The target was a putative restriction endonuclease domain-containing protein from Cyanophyceae, possibly just one domain of it.

Target sequence: MIQARPRFLSFTEYLNYDDGTEQLYELFNGELILVPPESGRNVRIATFLLLKFAAAVGYARVRGQGLELEVQGEPRNRYPDLTILQDEHILQLEQRNTLRLFMSPPLLVVEVVSPGELQWERDYIAKRRQYQDRGIPEYWIIDPQTKKVTICCLINNIYQAQEFTRTETLLSALFADLSLTVAEILDA

Starting binder, an 86-residue minibinder: DDEIEAVARKQAKKNFSLGSKKAYKKFLKIAKKRASKKDKKAKKLMKKLEKAIEDYSDDGGDDVEKLVVAILKIQLQIMKALAAQR

Predicted starting complex, target first:
């Protein structure tokens, strides 16, 4: 028997939903949208960065794709490829790995771009807008297709962006002690 | 500049990643390579960053905020100069 997926009037109502699966869902206009698996290359890049950040800030503050990030707009939530938390989040997320809007924003979100025009627009426009509005100090867009890394820095509530290519070393104010080149990230 | 200092204070309070003095000297070296040699504001900011790094202790202290402010200012100046070239 096939049943329609539920609709939710609020994010809180959605959070109480359990269909017994390990699936990740985005809540879009009251409907659940399944999040597809990432490519192996994108996962490898995210894993490389996870290890670098864990060495820099400690593994307890680093989350992979399993962190649910509540955002304004639609969808109401995202699952960034990598998230760097504040210390206070460690205890706040003990029971559920969902960073709610009433909590402080994470320090950094990283997205690795999948091929396609819709995916490009999602990472460069839709997510960029949502993470800006969420107050996230830095947003990194890792783009294997155009061979670029874009670092967005939040200044006066607006992202200002800088692009890096080829063998350039990233310049990150928030993680100034971390030295990474575009080539290292893309060839990970 | 007041906006930059407000952001820097928030970042310092949120357990800004504390690296070694050597790591920040490398950041300065990279910033110098990326900045235009004709950018006088960037040169001034790099001298301030160099001083902040010299005064920095990796066990924390009052100088962390000064370091974060200096880092943020030089990054923004480099970004402004790149935008002006378009």
């Amino acid at each position: 028997m096939i049943q329609a997926r539920p609709r939710f009037l609020s994010f809180t109502e959605y959070l109480n939903y359990d269909d017994g699966t390990e699936q990740l869902y985005e809540l879009f206009n009251g409907e659940l949208i399944l999040v597809p698996p990432e490519s192996g290359r994108n996962v490898r890049i995210a894993t490389f960065l996870l290890l670098k950040f864990a060495a820099a800030v400690g593994y307890a503050r680093v989350r992979g794709q399993g962190l649910e990030l509540e955002v304004q707009g639609e969808p109401r939530n995202r699952y960034p490829d990598l998230t760097i938390l504040q210390d206070e989040h460690i205890l706040q997320l003990e029971q559920r790995n969902t960073l709610r809007l009433f909590m402080s924003p994470p320090l950094l979100v990283v997205e690795v771009v999948s091929p396609g025009e819709l995916q490009w627009e999602r990472d460069y426009i839709a997510k960029r807008r949502q993470y800006q509005d969420r107050g996230i100090p830095e947003y990194w867009i890792i783009d294997p297709q155009t061979k670029k890394v874009t670092i967005c820095c939040l200044i006066n509530n607006i992202y200002q962006a800088q692009e890096f290519t080829r063998t350039e070393t990233l310049l990150s104010a928030l993680f100034a002690d971390l030295s990474l080149t575009v080539a290292e990230i893309l060839d990970a | 500049d007041d906006e930059i200092e407000a952001v820097a204070r928030k970042q310092a309070k949120k357990n800004f990643s504390l690296g070694s003095k050597k790591a920040y000297k490398k950041f300065l070296k990279i910033a110098k390579k990326r900045a235009s040699k004709k950018d006088k504001k960037a040169k001034k900011l790099m001298k301030k960053l160099e001083k902040a790094i010299e005064d920095y202790s990796d066990d924390g202290g009052d100088d962390v905020e000064k370091l974060v402010v200096a880092i943020l200012k030089i990054q923004l100046q480099i970004m402004k100069a790149l935008a002006a070239q378009r």

The site lay mainly on the target's strand residues I155 and Q160 to F164 and the loop from E168 to S179, which mixes nonpolar side chains with acidic ones. The binder met it with helices 1, 2 and 4. Nothing here was measured: the structures were predicted, and each outcome came from comparing modelled interfaces.

Every candidate was built on the reference, meaning the best design up to that point. Mutations always refer to the binder.

## Candidate 1: A31R/Q75S

A31R/Q75S made the binder far less likely to bind, by the model. Q75 in helix 4 had hydrogen-bonded to the target backbone at L171 and A173, while A31 in helix 2 only grazed target L171. No reliable pose emerged. Serine may have been too short to reach the loop, or arginine too bulky beside it.

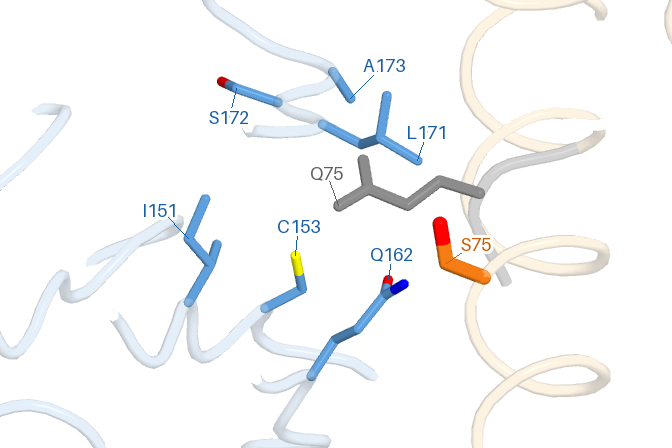
Q75S near target L171, S172 and A173, with the old side chain gray, the new one orange and target residues blue. The close-ups each come from a single predicted structure, whose polar contacts are dashed; the description keeps to bonds found in a majority of the models.

## Candidate 2: R34D/L82V

With R34D/L82V, predicted binding again became much less likely. R34 in helix 2 had formed a salt bridge with target E168 and hydrogen bonds to Q162 and the E163 backbone. L82 in helix 4 had rested on target Q162. The model could not place this variant confidently, plausibly because aspartate brought negative charge toward E168, though the shorter valine may have contributed.

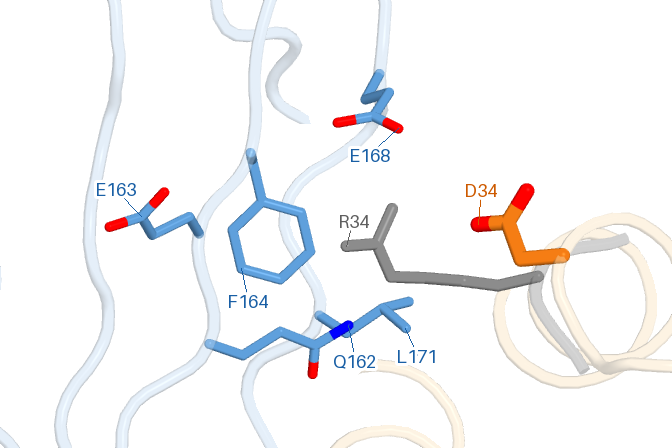
R34D with target Q162, E163, F164 and E168.

## Candidate 3: K80L

The model rated K80L far more likely to bind. The helix 4 lysine had made no lasting target contact, whereas leucine packed against target I155 and Q160. The pose shifted, bringing binder N15 to target R61 and binder L18 to target V57. Covering I155 with a nonpolar side chain probably explained the gain. This became the reference.

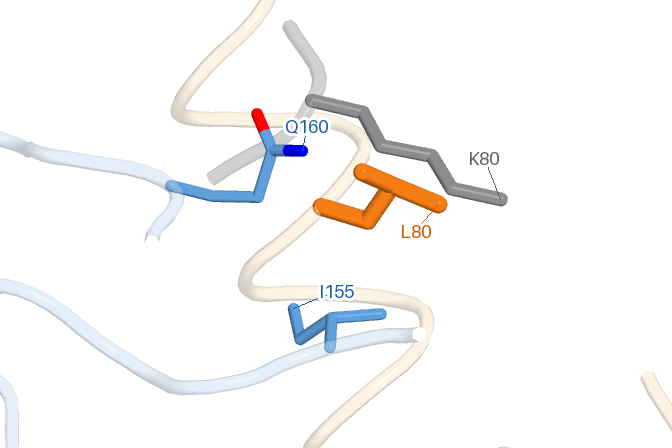
K80L beside target I155 and Q160, with the old binder laid onto the new pose.

## Candidate 4: F27H/L82F

F27H/L82F was less likely to bind in the model. F27 in helix 2 had lain across target L171, S172, A173 and A176, but histidine kept only L171 and A176. F82 made fuller contact with target Q162 and L171 than leucine had. The smaller, more polar ring at 27 was the likelier cause, although it was not tested alone.

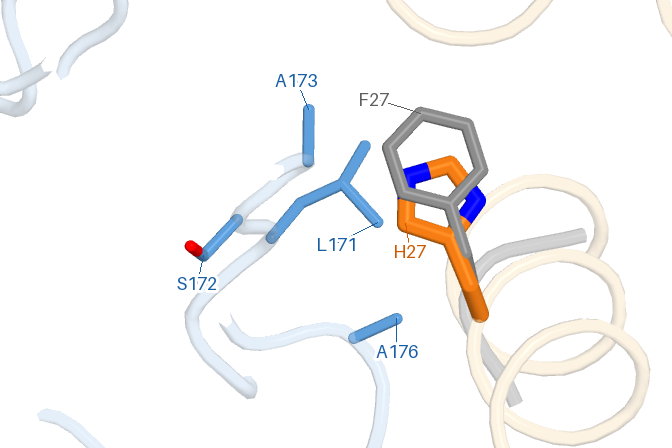
F27H over target L171, S172, A173 and A176.

## Candidate 5: L18F/L82Q

L18F/L82Q sharply lowered the predicted likelihood of binding. Binder loop residue L18 had packed on target V57, while phenylalanine merely brushed target D177 in a shifted pose. Q82 found a hydrogen bond to the target's E163 backbone, but helix 1 lost its contacts with target I155, Q86 and R61. The new bond apparently could not offset those losses.

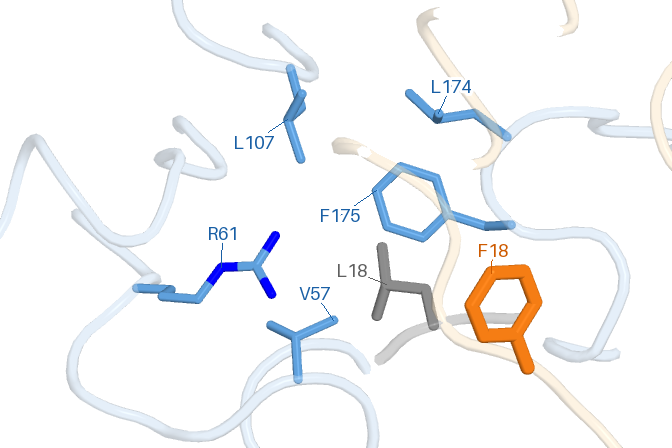
L18F with target V57, R61, L107 and L174.

## Candidate 6: F27R/A31L

By the model, F27R/A31L was much less likely to bind. Arginine retained most of the phenylalanine's contacts and added hydrogen bonds to the target backbone at S172 and A173. L31 touched target L171, as alanine had, and the pose moved. Burying a charge on this largely nonpolar patch may have cost more than the bonds repaid, or leucine may have crowded it.

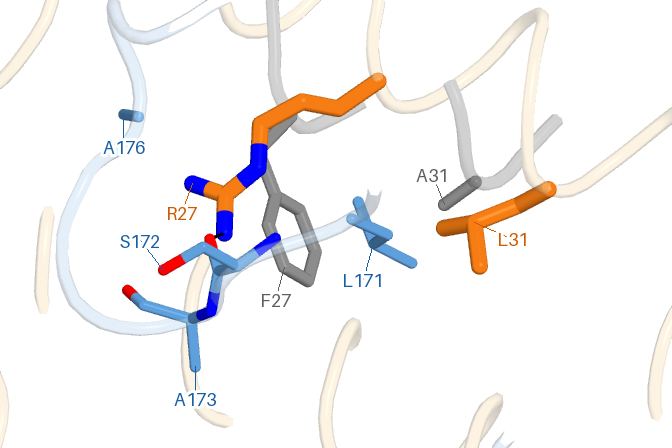
F27R/A31L against target L171, S172, A173 and A176.

## Candidate 7: I4V/Q75N

Shortening two side chains with I4V/Q75N left the design less likely to bind, as modelled. I4 in helix 1 had packed on target I155, a contact valine did not hold. N75 still touched target A173, like the glutamine before it, but the pose shifted. Reduced cover on I155 was one plausible reason.

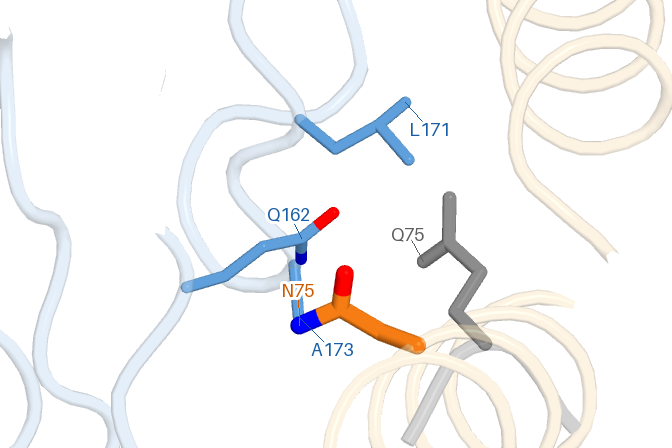
Q75N near target Q162, L171 and A173, with the old binder laid onto the new pose.

## Candidate 8: A23S

A23S alone made binding far less likely in the prediction. Both alanine and serine at this helix 2 position packed on target D177, yet the pose changed, and binder I4, L18 and M79 lost contacts with target I155, V57 and L171, respectively. The local contact did not explain so large an effect, though serine's weaker helix preference might have mattered.

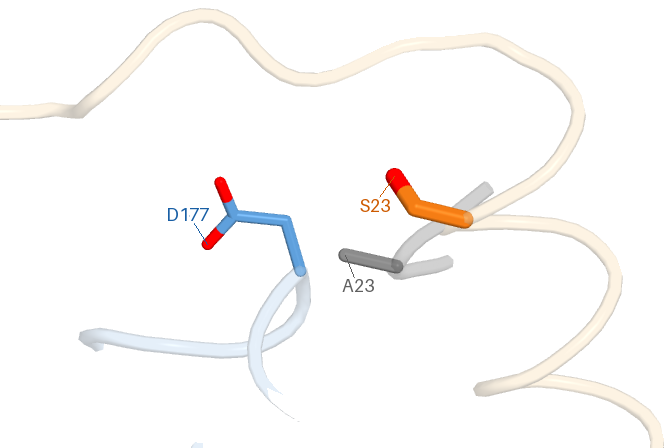
A23S beside target D177, with the old binder laid onto the new pose.

## Candidate 9: K14Y/F16I

K14Y/F16I came out more likely to bind, by the model. K14 in helix 1 had a salt bridge to target E88 and a hydrogen bond to S104. Tyrosine gave these up, kept target Q86 and added packing on L107, suggesting that a ring suited this surface. Neither residue at loop position 16 made steady target contact, so its share was unclear. Both mutations were carried forward.

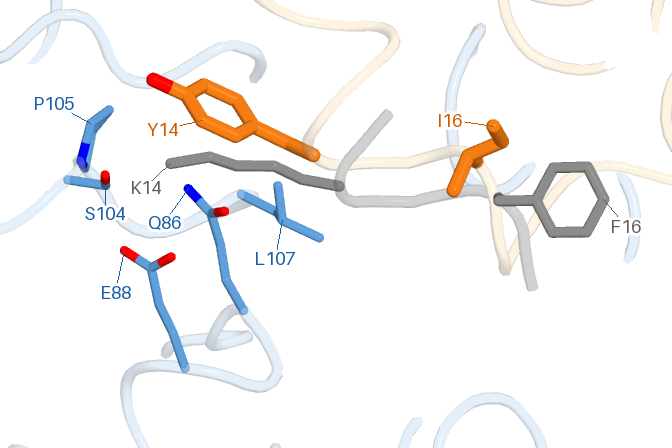
K14Y/F16I with target Q86, E88, S104 and L107.

## Candidate 10: Q11Y/S57D

Q11Y/S57D left the modelled likelihood of binding about the same. In helix 1, tyrosine kept the glutamine's contact with target P137 and also reached L174, while binder loop position 57 stayed clear of the target. Binder Q75 lost its packing on target A173, perhaps cancelling any gain. The reference stayed unchanged.

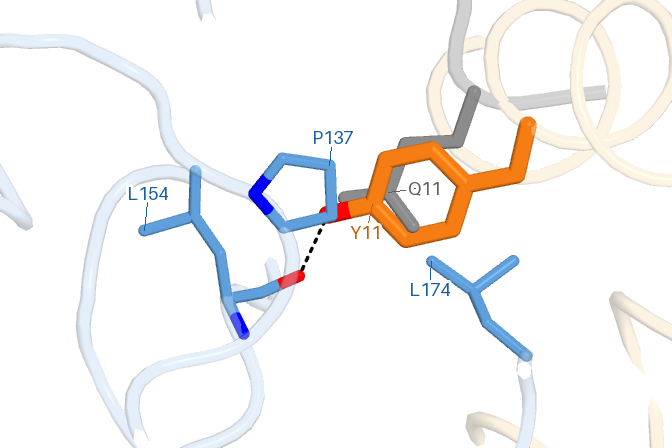
Q11Y near target P137, L154 and L174.

## Candidate 11: Y14E/K26W

The model judged Y14E/K26W far less likely to bind. Glutamate at 14 kept target Q86 but lost L107. In helix 2, tryptophan traded K26's salt bridge and backbone hydrogen bond with target D177 for contacts with A176 and S179. Both mutations also made the binder more negative near acidic target residues, so either could have hurt.

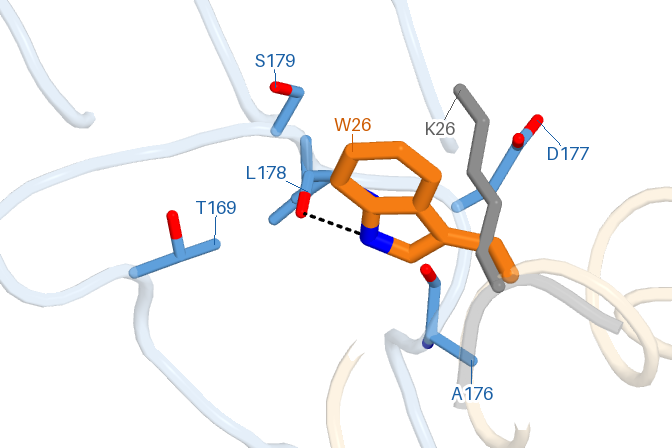
K26W beside target A176, D177 and S179.

## Candidate 12: V7L/R34Y

For V7L/R34Y, the predicted chance of binding fell. L7 in helix 1 reached target I155, whereas valine had only skimmed L154 and N156. Y34 preserved packing on target F164 and L171 and hydrogen-bonded to the T169 backbone, but lost arginine's links to Q162, E163 and E168. Packing seemed an incomplete substitute for that polar network.

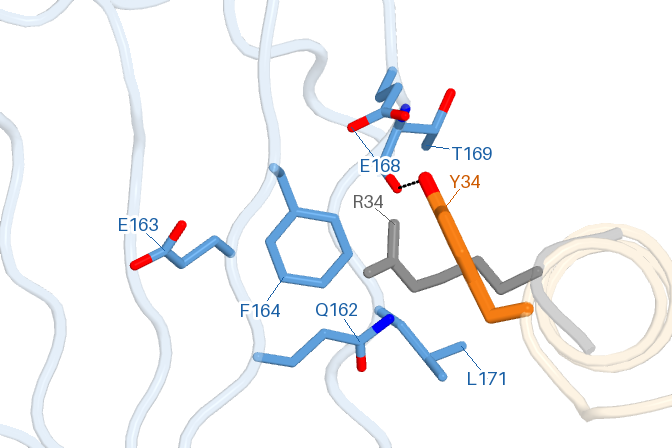
R34Y among target Q162, F164, E168, T169 and L171.

## Candidate 13: Q11H/A23M

Q11H/A23M was also less likely to bind, according to the model. The new residues kept the same target partners, P137 for position 11 and D177 for position 23. Nearby, binder K26 exchanged its hydrogen bond to the target's D177 backbone for one to S179. The contacts gave no clear cause, though alanine may simply have fitted position 23 best.

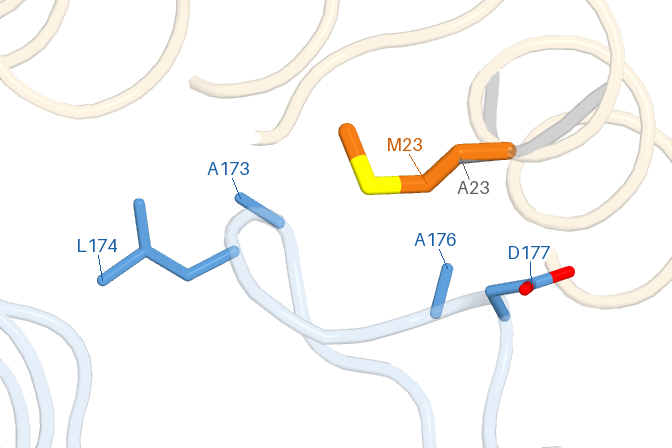
A23M near target A176 and D177.

## Candidate 14: I30V/L76I

The conservative pair I30V/L76I reduced the modelled likelihood of binding. Position 30 in helix 2 still packed on target T169 and L171, and position 76 in helix 4 on I155, while binder Q11 lost target P137. With the mutated residues' partners unchanged, a poorer fit from the smaller valine or differently branched isoleucine was only a guess.

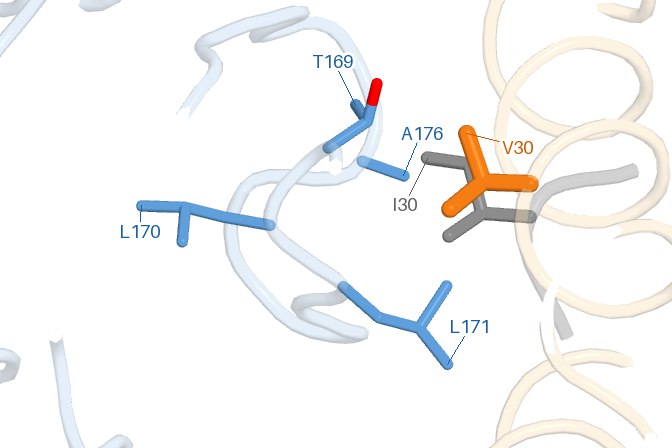
I30V against target T169 and L171.

## Candidate 15: R34V/L76I

R34V/L76I was far less likely to bind, by the model. Valine retained only target L171, losing the arginine's salt bridge, hydrogen bonds and packing on F164. I76 stayed on target I155, and the pose shifted. L76I had accompanied a milder decline in the previous candidate, which pointed toward the loss of R34 without proving it.

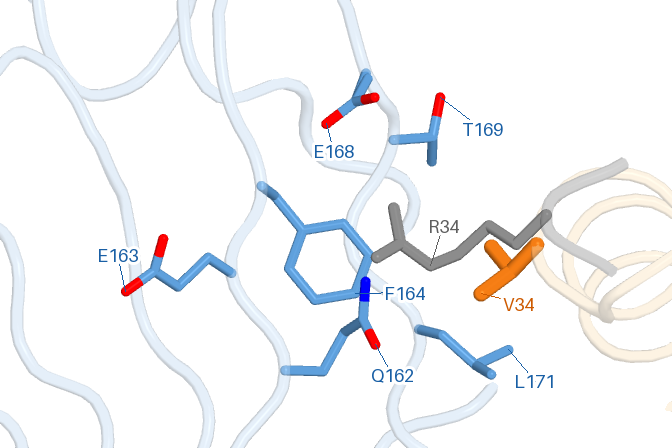
R34V with target Q162, F164, E168 and L171.

## Candidate 16: Q11Y/Q75M

With Q11Y/Q75M, the model found binding more likely. Y11 extended from target P137 onto A173 and L174, and methionine took over the glutamine's packing on A173. Binder Y14 gained target L174 and a backbone hydrogen bond to R61, while binder K26 let go of target D177. Since Q11Y had brought no gain alongside S57D, methionine or the pairing probably mattered, perhaps by giving A173 a more nonpolar cover. Both mutations were kept.

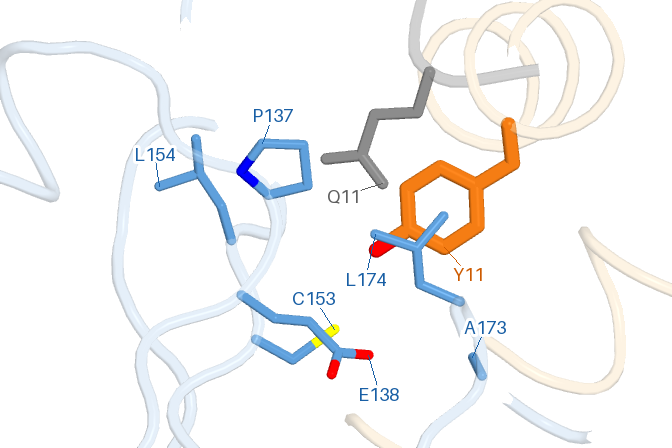
Q11Y against target P137, A173 and L174.

## What the predictions favored

The best design carried Q11Y/K14Y/F16I/Q75M/K80L. It had a confidently modelled interface and was predicted to be far more likely to bind than the start.

Final sequence: DDEIEAVARKYAKYNISLGSKKAYKKFLKIAKKRASKKDKKAKKLMKKLEKAIEDYSDDGGDDVEKLVVAILKIMLQIMLALAAQR

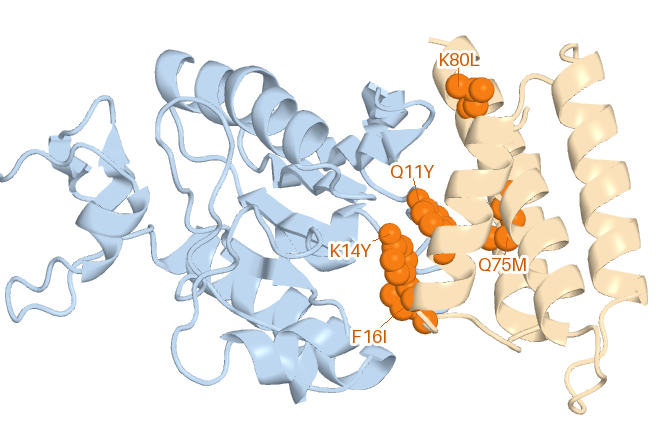
The final complex, with the target pale blue, the binder pale orange and side chains that differ from the start as orange spheres.

The predictions favored nonpolar cover over two parts of the target. Around target I155, that meant binder I4, L76 and especially L80, the only improvement traced to a single mutation. Along target L171 to L174, it meant F27, I30, M79 and a long, nonpolar M75. Tyrosines at binder positions 11 and 14 extended the cover to target P137 and L107, and I16 ended up against target L107, L174 and F175.

At the polar edge, the model preferred a long, positive R34 facing target E168, Q162 and the E163 backbone. Beside target D177, it preferred alanine at binder position 23, where even serine was strongly disfavored.

The mutations to avoid, mostly judged from pairs, were replacing R34, putting polar or charged residues at 27, shortening 75 or the nonpolar side chains at 4 and 30, and adding negative charge near the target's acidic residues. New hydrogen bonds repeatedly failed to rescue candidates that lost packing elsewhere.